# Substitutions in a minibinder against phosphoglycerate mutase

The target was the 2,3-diphosphoglycerate-dependent phosphoglycerate mutase, an enzyme of glycolysis. The site comprised a helix and neighboring loops, with both polar and hydrophobic side chains.

Target sequence: METKIIYYVHGTTYDNATKKCSGWKQVELNDLGKEQAVNLGKNTPYKFDVLFTSDLIRAKESAKLAFPEFKAIEDNRLRECNYGDLDGGDKNQVIYEEHIETPFPNGESLQDVEKRIREFLKYVNENYQGKTIGIIAHRAPQLAIEVITKHISWEEANANDWRKTGAWQPGWEYSFKDIDLD

Starting binder: QEKEFDEDDLQDAGWLIWMYLDKDSRNSEEGREEIRELLKKIPGYDPEEREEFLEELYKEAKARR

Backbone model:
């Protein structure tokens, strides 16, 4: 039985609306973000058996609003990239292409995020075999899932990031069929 | 006229396109009005900018078909 992921992104926050980046900084959804989360739950074409979020409040709030019937499981491996010294600052200073291998100052690299996401994927593959896993989380973890499940480079994942063209969806499906958890 | 939409703007636009413009609501006067009300929740836009954004959303939704 194949384990599947349905990935969702959290709603817009106060920092998003004011063009600030938020890695591990706790920031709440704004009014639009709450509407987005409620709307997501009503309109997603996907179903799942169990729901995970990061432990960051914007993901938890989104899960509560979108899927109030679920008791979401928090997992800190699903956190956004730790932007370190840049956290809470000008979002234009967060340039993913410069930090694939090199960590943000006092933060993480995208490869660090990939490592913890591989551990998460291994965990759910072992403990939720045959289940469809809902996830509400963040930008970098989704790109890591793209890298891992599609066997593409970080350069390609960053270039194809749906945020660059506004190709938001009410869920992205990912399959474990060919991931090799080396 | 020269408002540059960044990735956060495009994320919000993509959500609107998918939920309202790319589905049943894109050909609905009711849907357009709902989108206008949601656009009032996006900070930093005056009424004219919101109407320009709405028109760009409609064009983008049509192009994605």

All structures and changes in binding were computed, not measured. The 65-residue starting binder, which had no reliable pose on the target, was the first lead.

## Trial 1: Leu38Tyr + Arg64Trp

Leu38 in binder helix 2 and Arg64 in helix 3 had no assignable contacts. Carrying both aromatics, the binder was predicted to attach about as firmly as the current lead. Its pose remained uncertain, and neither was kept.

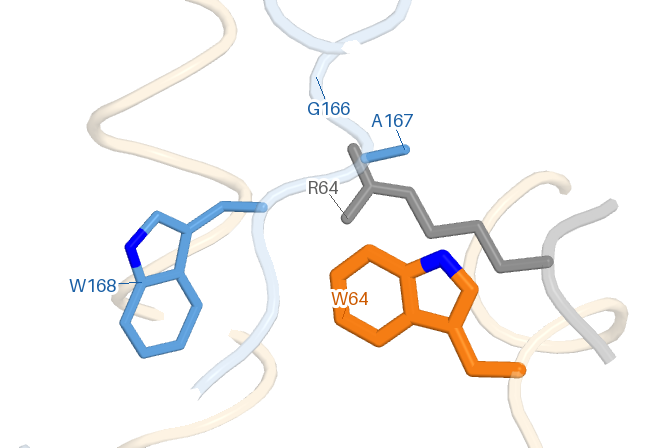
Arg64Trp near target Gly166, Ala167 and Trp168, with the old binder overlaid on the new pose (old side chain gray, new orange, target residues blue). Throughout, dashed lines are the polar contacts of just the one model drawn; only those that persist from model to model count as bonds in the text.

## Trial 2: Glu7Lys + Lys23Glu

These substitutions reversed the charges of two binder loop residues with no known partners. We expected binding on par with the current lead's. No dependable pose emerged, so the lead stayed.

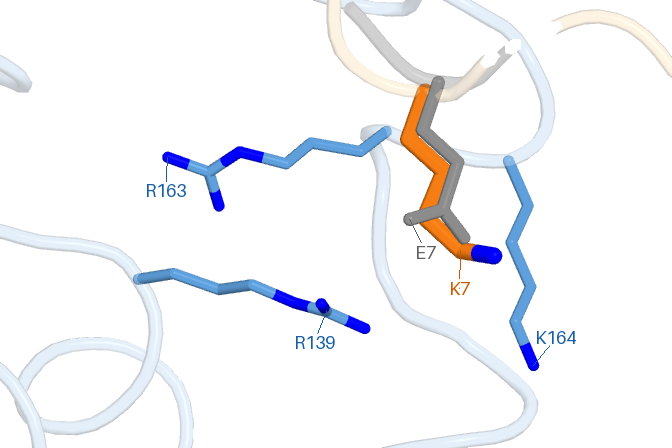
Glu7Lys with target Arg139, Arg163 and Lys164.

## Trial 3: Asp12Pro + Met19Val

Both residues lay in binder helix 1, their contacts undefined. Computed binding came out weaker than for the current lead, and the pair was dropped. There was still no pose to interpret, but proline and valine both suit helices poorly and may have destabilized this one.

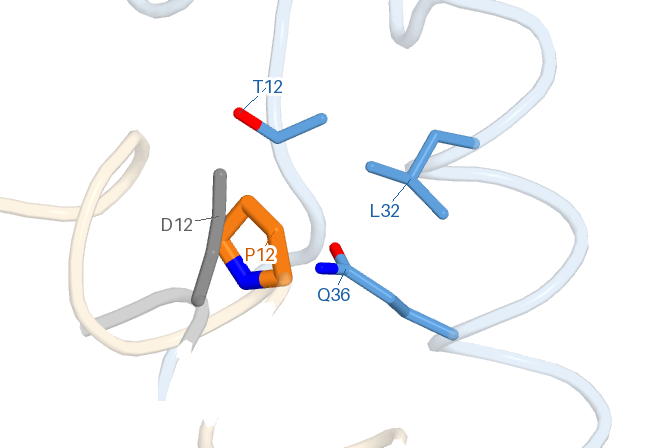
Asp12Pro with target Thr12, Leu32 and Gln36.

## Trial 4: Trp15His + Lys23Leu

Neither Trp15 in binder helix 1 nor loop residue Lys23 had established contacts. The pair was predicted to be roughly neutral for binding and was set aside. With both designs unplaced, this said little about tryptophan's value.

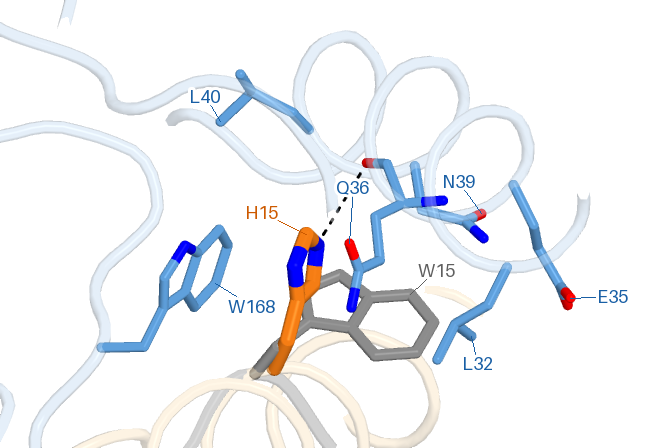
Trp15His with target Leu32, Glu35, Gln36, Asn39, Leu40 and Trp168.

## Trial 5: Glu7Pro + Arg36Gln

Glu7, in the binder's opening loop, and Arg36, in helix 2, likewise lacked defined partners. The modelled verdict was a far better binder, which became the current lead.

A credible pose appeared, although Pro7 made no stable target contact and binder Gln36 only grazed target Ala167. Proline may have stiffened the approach to helix 1, or glutamine may have fitted where a long, charged arginine could not. Their contributions could not be separated.

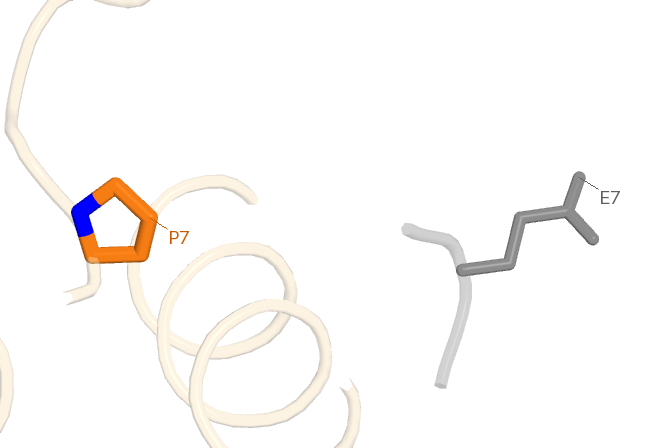
Glu7Pro, with the old binder overlaid on the new pose and no target residue near enough to draw.

## Trial 6: Trp15Phe + Trp18Tyr

In helix 1, binder Trp15 rested against target Leu32, Glu35, Gln36, Asn39 and Trp168, and binder Trp18 against Asn43, Trp168 and Pro170. With smaller rings, the binder was predicted to attach less firmly, so both tryptophans stayed.

Phe15 kept the same partners, but Tyr18 lost Asn43. The pose shifted, trading binder Glu4's hydrogen bonds for salt bridges elsewhere. Smaller rings probably filled this broad surface less well.

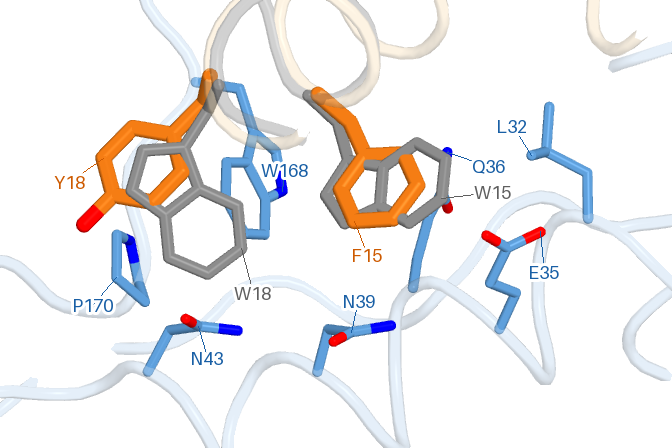
Trp15Phe + Trp18Tyr with target Leu32, Glu35, Gln36, Asn39, Asn43, Trp168 and Pro170.

## Trial 7: Glu4Met + Gln11Tyr

Binder loop residue Glu4 hydrogen-bonded with target Asn30 and Leu32, despite lying near negatively charged Asp31. Gln11, in helix 1, packed against target Trp162 and hydrogen-bonded to Arg163. We expected this variant to bind far more weakly than the current lead, and it was discarded. No reliable pose survived, perhaps because two polar anchors were replaced at once.

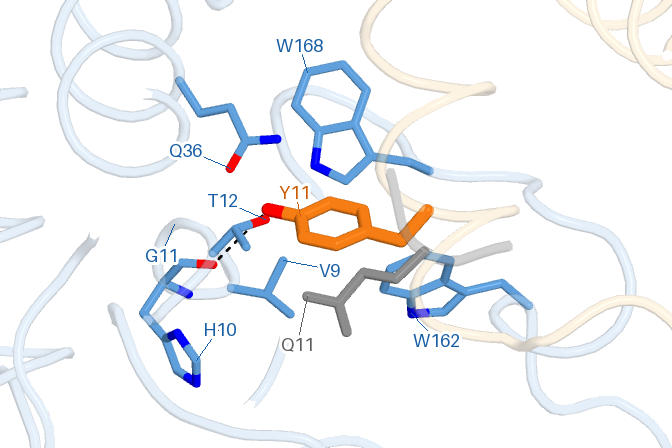
Gln11Tyr with target His10, Gly11, Gln36, Trp162 and Trp168.

## Trial 8: Leu10Val + Ala61Val

Binder Leu10 in helix 1 touched target Thr165, while Ala61 in helix 3 had no steady partner. Predicted binding came out stronger, and both valines were carried forward.

Val10 lay against target Trp162 and Arg163, and Val61 stayed off the target. Binder Gln11 gained hydrogen bonds to target Gln36 and the His10 backbone, and Trp18 reached target Leu40, though the opening loop loosened from Leu32. The shorter side chain may have let helix 1 seat more closely.

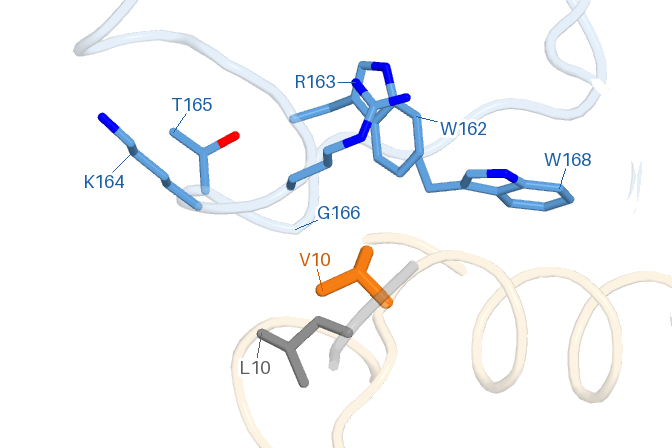
Leu10Val with target Trp162, Arg163, Thr165 and Trp168.

## Trial 9: Glu2Phe + Arg65Gln

Near the binder's ends, Glu2 touched target Tyr14 and Arg65 formed a salt bridge with target Glu35. The pair was computed to favor binding and joined the current lead.

Phe2 found no lasting contact. Gln65 hydrogen-bonded to Glu35, and binder Lys62 took over the salt bridge. That rearrangement may have helped, though it did not clearly explain the gain.

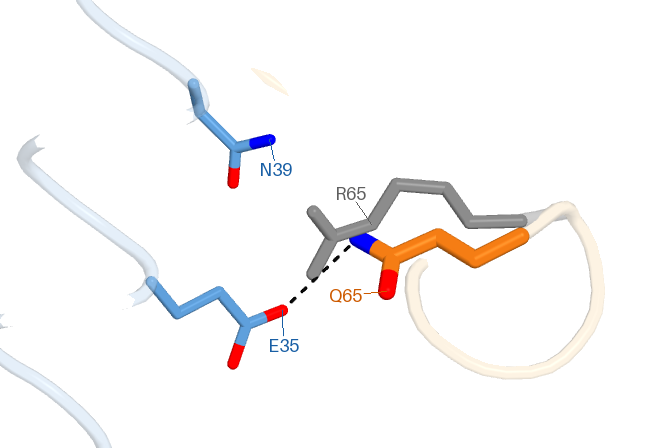
Arg65Gln with target Glu35 and Asn39.

## Trial 10: Asn27Asp + Lys62Ile

Binder loop residue Asn27 hydrogen-bonded to the target's Asn43 backbone and touched Pro45, while Lys62 in helix 3 paired with Glu35. The modelled verdict was a worse binder, and the lead stood.

Asp27 kept Pro45 but lost the hydrogen bond, plausibly because aspartate cannot donate one to a carbonyl. Ile62 only brushed Glu35, and binder Gln65 also let go of it. Either substitution could have been costly.

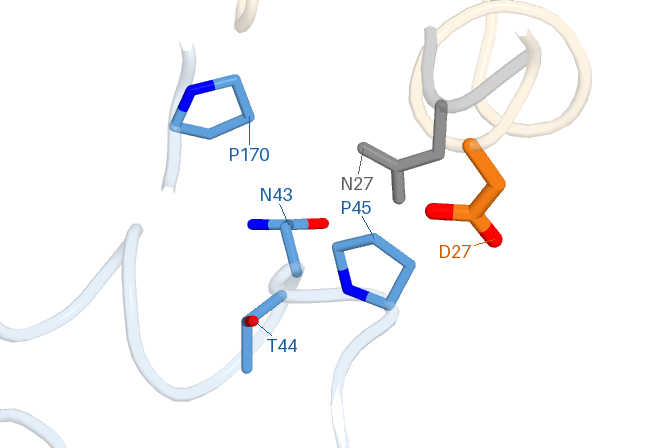
Asn27Asp with target Asn43, Thr44, Pro45 and Pro170.

## Trial 11: Val10Arg + Arg32Lys

Binder Val10 sat against target Trp162 and Arg163, and Arg32 in helix 2 grazed Gln169. The variant was predicted to attach far less firmly and was not kept.

Arg10 left Trp162 to lie along target Arg163, Lys164 and Thr165, hydrogen-bonding to the Thr165 and Gly166 backbone. Lys32 had no steady contact, and binder Trp18 lost Leu40. A long cation beside positive target residues probably unsettled helix 1, outweighing the new bonds.

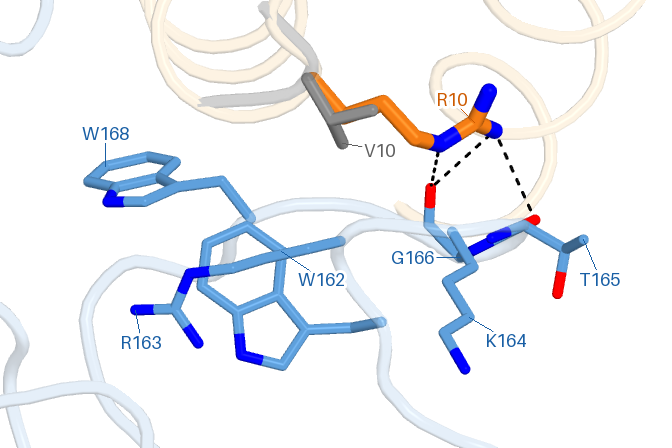
Val10Arg with target Trp162, Arg163, Lys164, Thr165 and Gly166.

## Trial 12: Gln11Phe + Met19Phe

Binder Gln11 hydrogen-bonded to target His10 and Gln36 beside Trp162, and Met19, further along helix 1, lay on Asn39 and Asn43. We expected far weaker binding than the current lead's, so neither was retained. The pose became unreliable, possibly because rigid, nonpolar rings fitted these largely polar surroundings poorly.

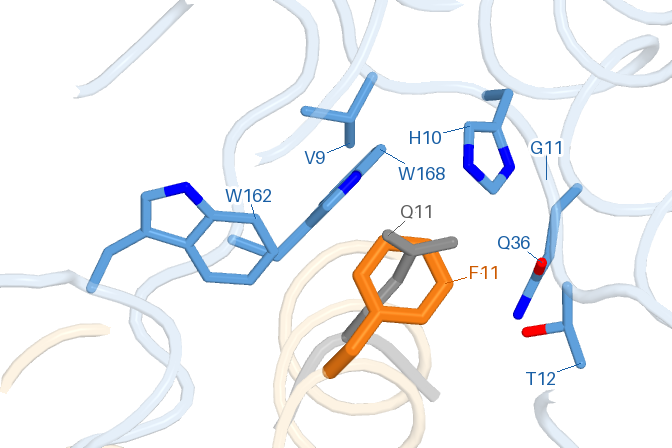
Gln11Phe with target His10, Gly11, Gln36, Trp162 and Trp168.

## Trial 13: Phe5Tyr + Tyr58Gln

Binder loop residue Phe5 packed against target Leu32, and Tyr58 in helix 3 skimmed Glu35. Computed binding came out far weaker, leaving the lead unchanged.

Tyr5 still touched Leu32, but Gln58 made no steady contact and the binder's Lys62 salt bridge vanished. The ring at position 58 may have supported helix 3, although the added hydroxyl at position 5 could also have hurt.

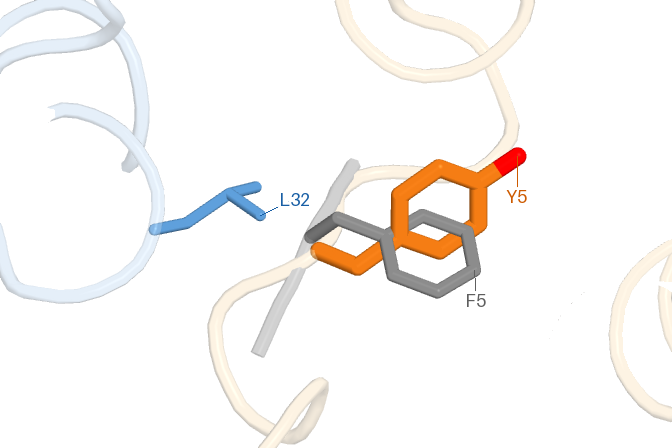
Phe5Tyr with target Leu32.

## Trial 14: Ser25Leu + Tyr58Trp

Binder loop residue Ser25 had no stable target partner, and Tyr58 only skimmed target Glu35. The pair was predicted to favor binding and became part of the current lead.

Leu25 stayed clear of the target, while Trp58 reached target Leu32 and binder Trp18 added Thr44. Hydrogen bonds from binder Gln11 to Gln36 and from Asp12 to Thr12 were lost. The larger ring covering a hydrophobic leucine was the likeliest benefit, though untested alone.

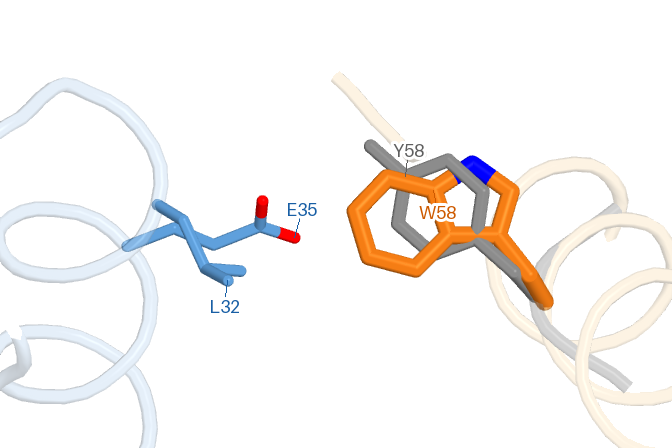
Tyr58Trp with target Leu32 and Glu35.

## Trial 15: Gln11Phe + Trp18Tyr

Binder Gln11 hydrogen-bonded to the target's His10 backbone and touched Trp162, while Trp18 spanned Leu40, Asn43, Thr44, Trp168 and Pro170. The modelled verdict was a far worse binder, and the pair was dropped.

Phe11 packed among target Val9, Gly11, Trp162 and Trp168 but lost the hydrogen bond. Tyr18 bonded to the Asn43 backbone yet lost Leu40 and Thr44, and binder Trp15 released Asn39. Extra packing apparently could not replace a polar anchor and tryptophan's reach.

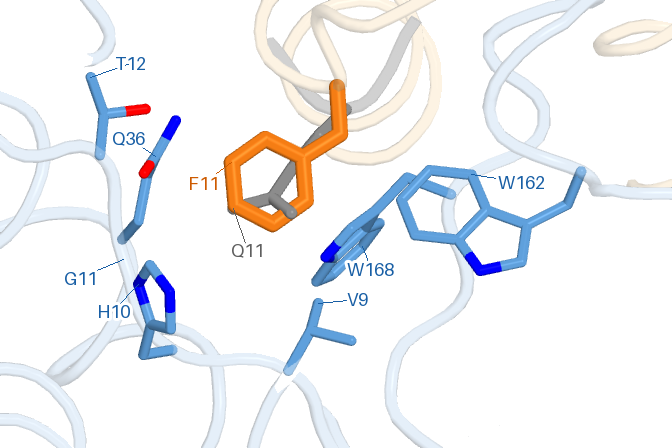
Gln11Phe with target Val9, His10, Gly11, Trp162 and Trp168.

## Trial 16: Asp24Glu + Arg26Lys

In the loop after binder helix 1, Asp24 had no steady target contact, while Arg26 packed against and hydrogen-bonded to target Asn43. The variant was predicted to attach far less firmly and was not kept. Although both charges were conserved, no trustworthy pose remained. Lysine may have failed to mimic arginine's flat guanidinium group, or glutamate may have disturbed the loop.

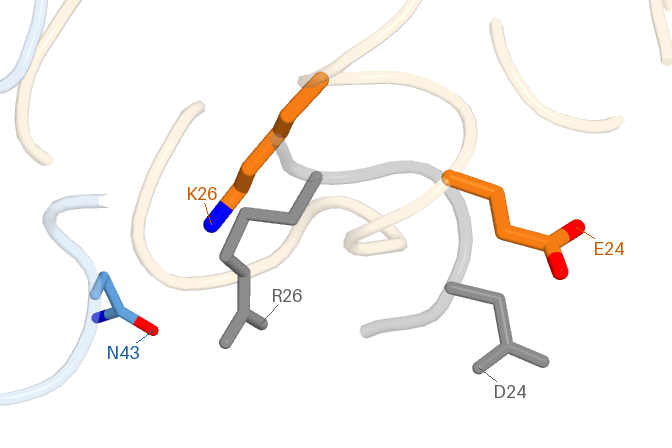
Arg26Lys + Asp24Glu with target Asn43.

## What the predictions favored

The best design came from trial 14 and carried Glu2Phe + Glu7Pro + Leu10Val + Ser25Leu + Arg36Gln + Tyr58Trp + Ala61Val + Arg65Gln. It had a confidently modelled interface and was predicted to bind far better than the start.

Final binder: QFKEFDPDDVQDAGWLIWMYLDKDLRNSEEGREEIQELLKKIPGYDPEEREEFLEELWKEVKARQ

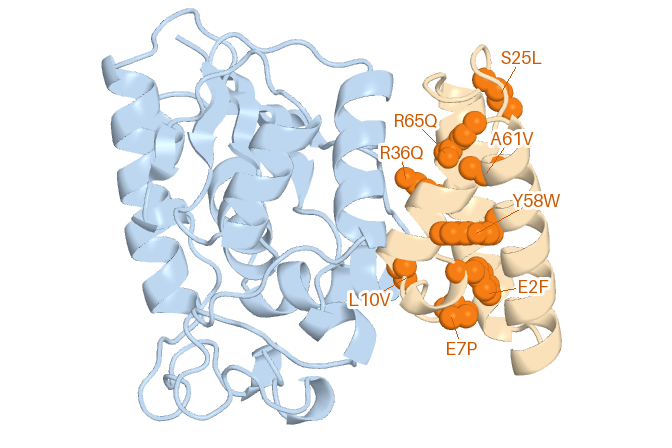
The final complex, with the target pale blue, the binder pale orange and side chains differing from the start as orange spheres.

The predictions favored an interface centered on binder helix 1, with large aromatic Trp15 and Trp18 spanning the target's Leu32–Asn43 stretch and Trp168. They favored compact Val10 beside target Trp162, polar Gln11 at the His10 backbone and flexible Met19 over Asn39 and Asn43. Around this core, binder Phe5 and Trp58 covered target Leu32, Arg26 and Asn27 offered hydrogen bonds to Asn43, and positive Lys62 met Glu35. Binder Pro7 and Gln36 arrived with the first credible pose, and Gln36 ultimately hydrogen-bonded to the target's Trp168 backbone.

Disfavored binders had aromatics at position 11, arginine at 10, smaller rings at 18, no ring at 58, proline within helix 1, or replacements at 26, 27 or 62. Because every substitution was tested with a partner, these preferences for individual positions remained inferences.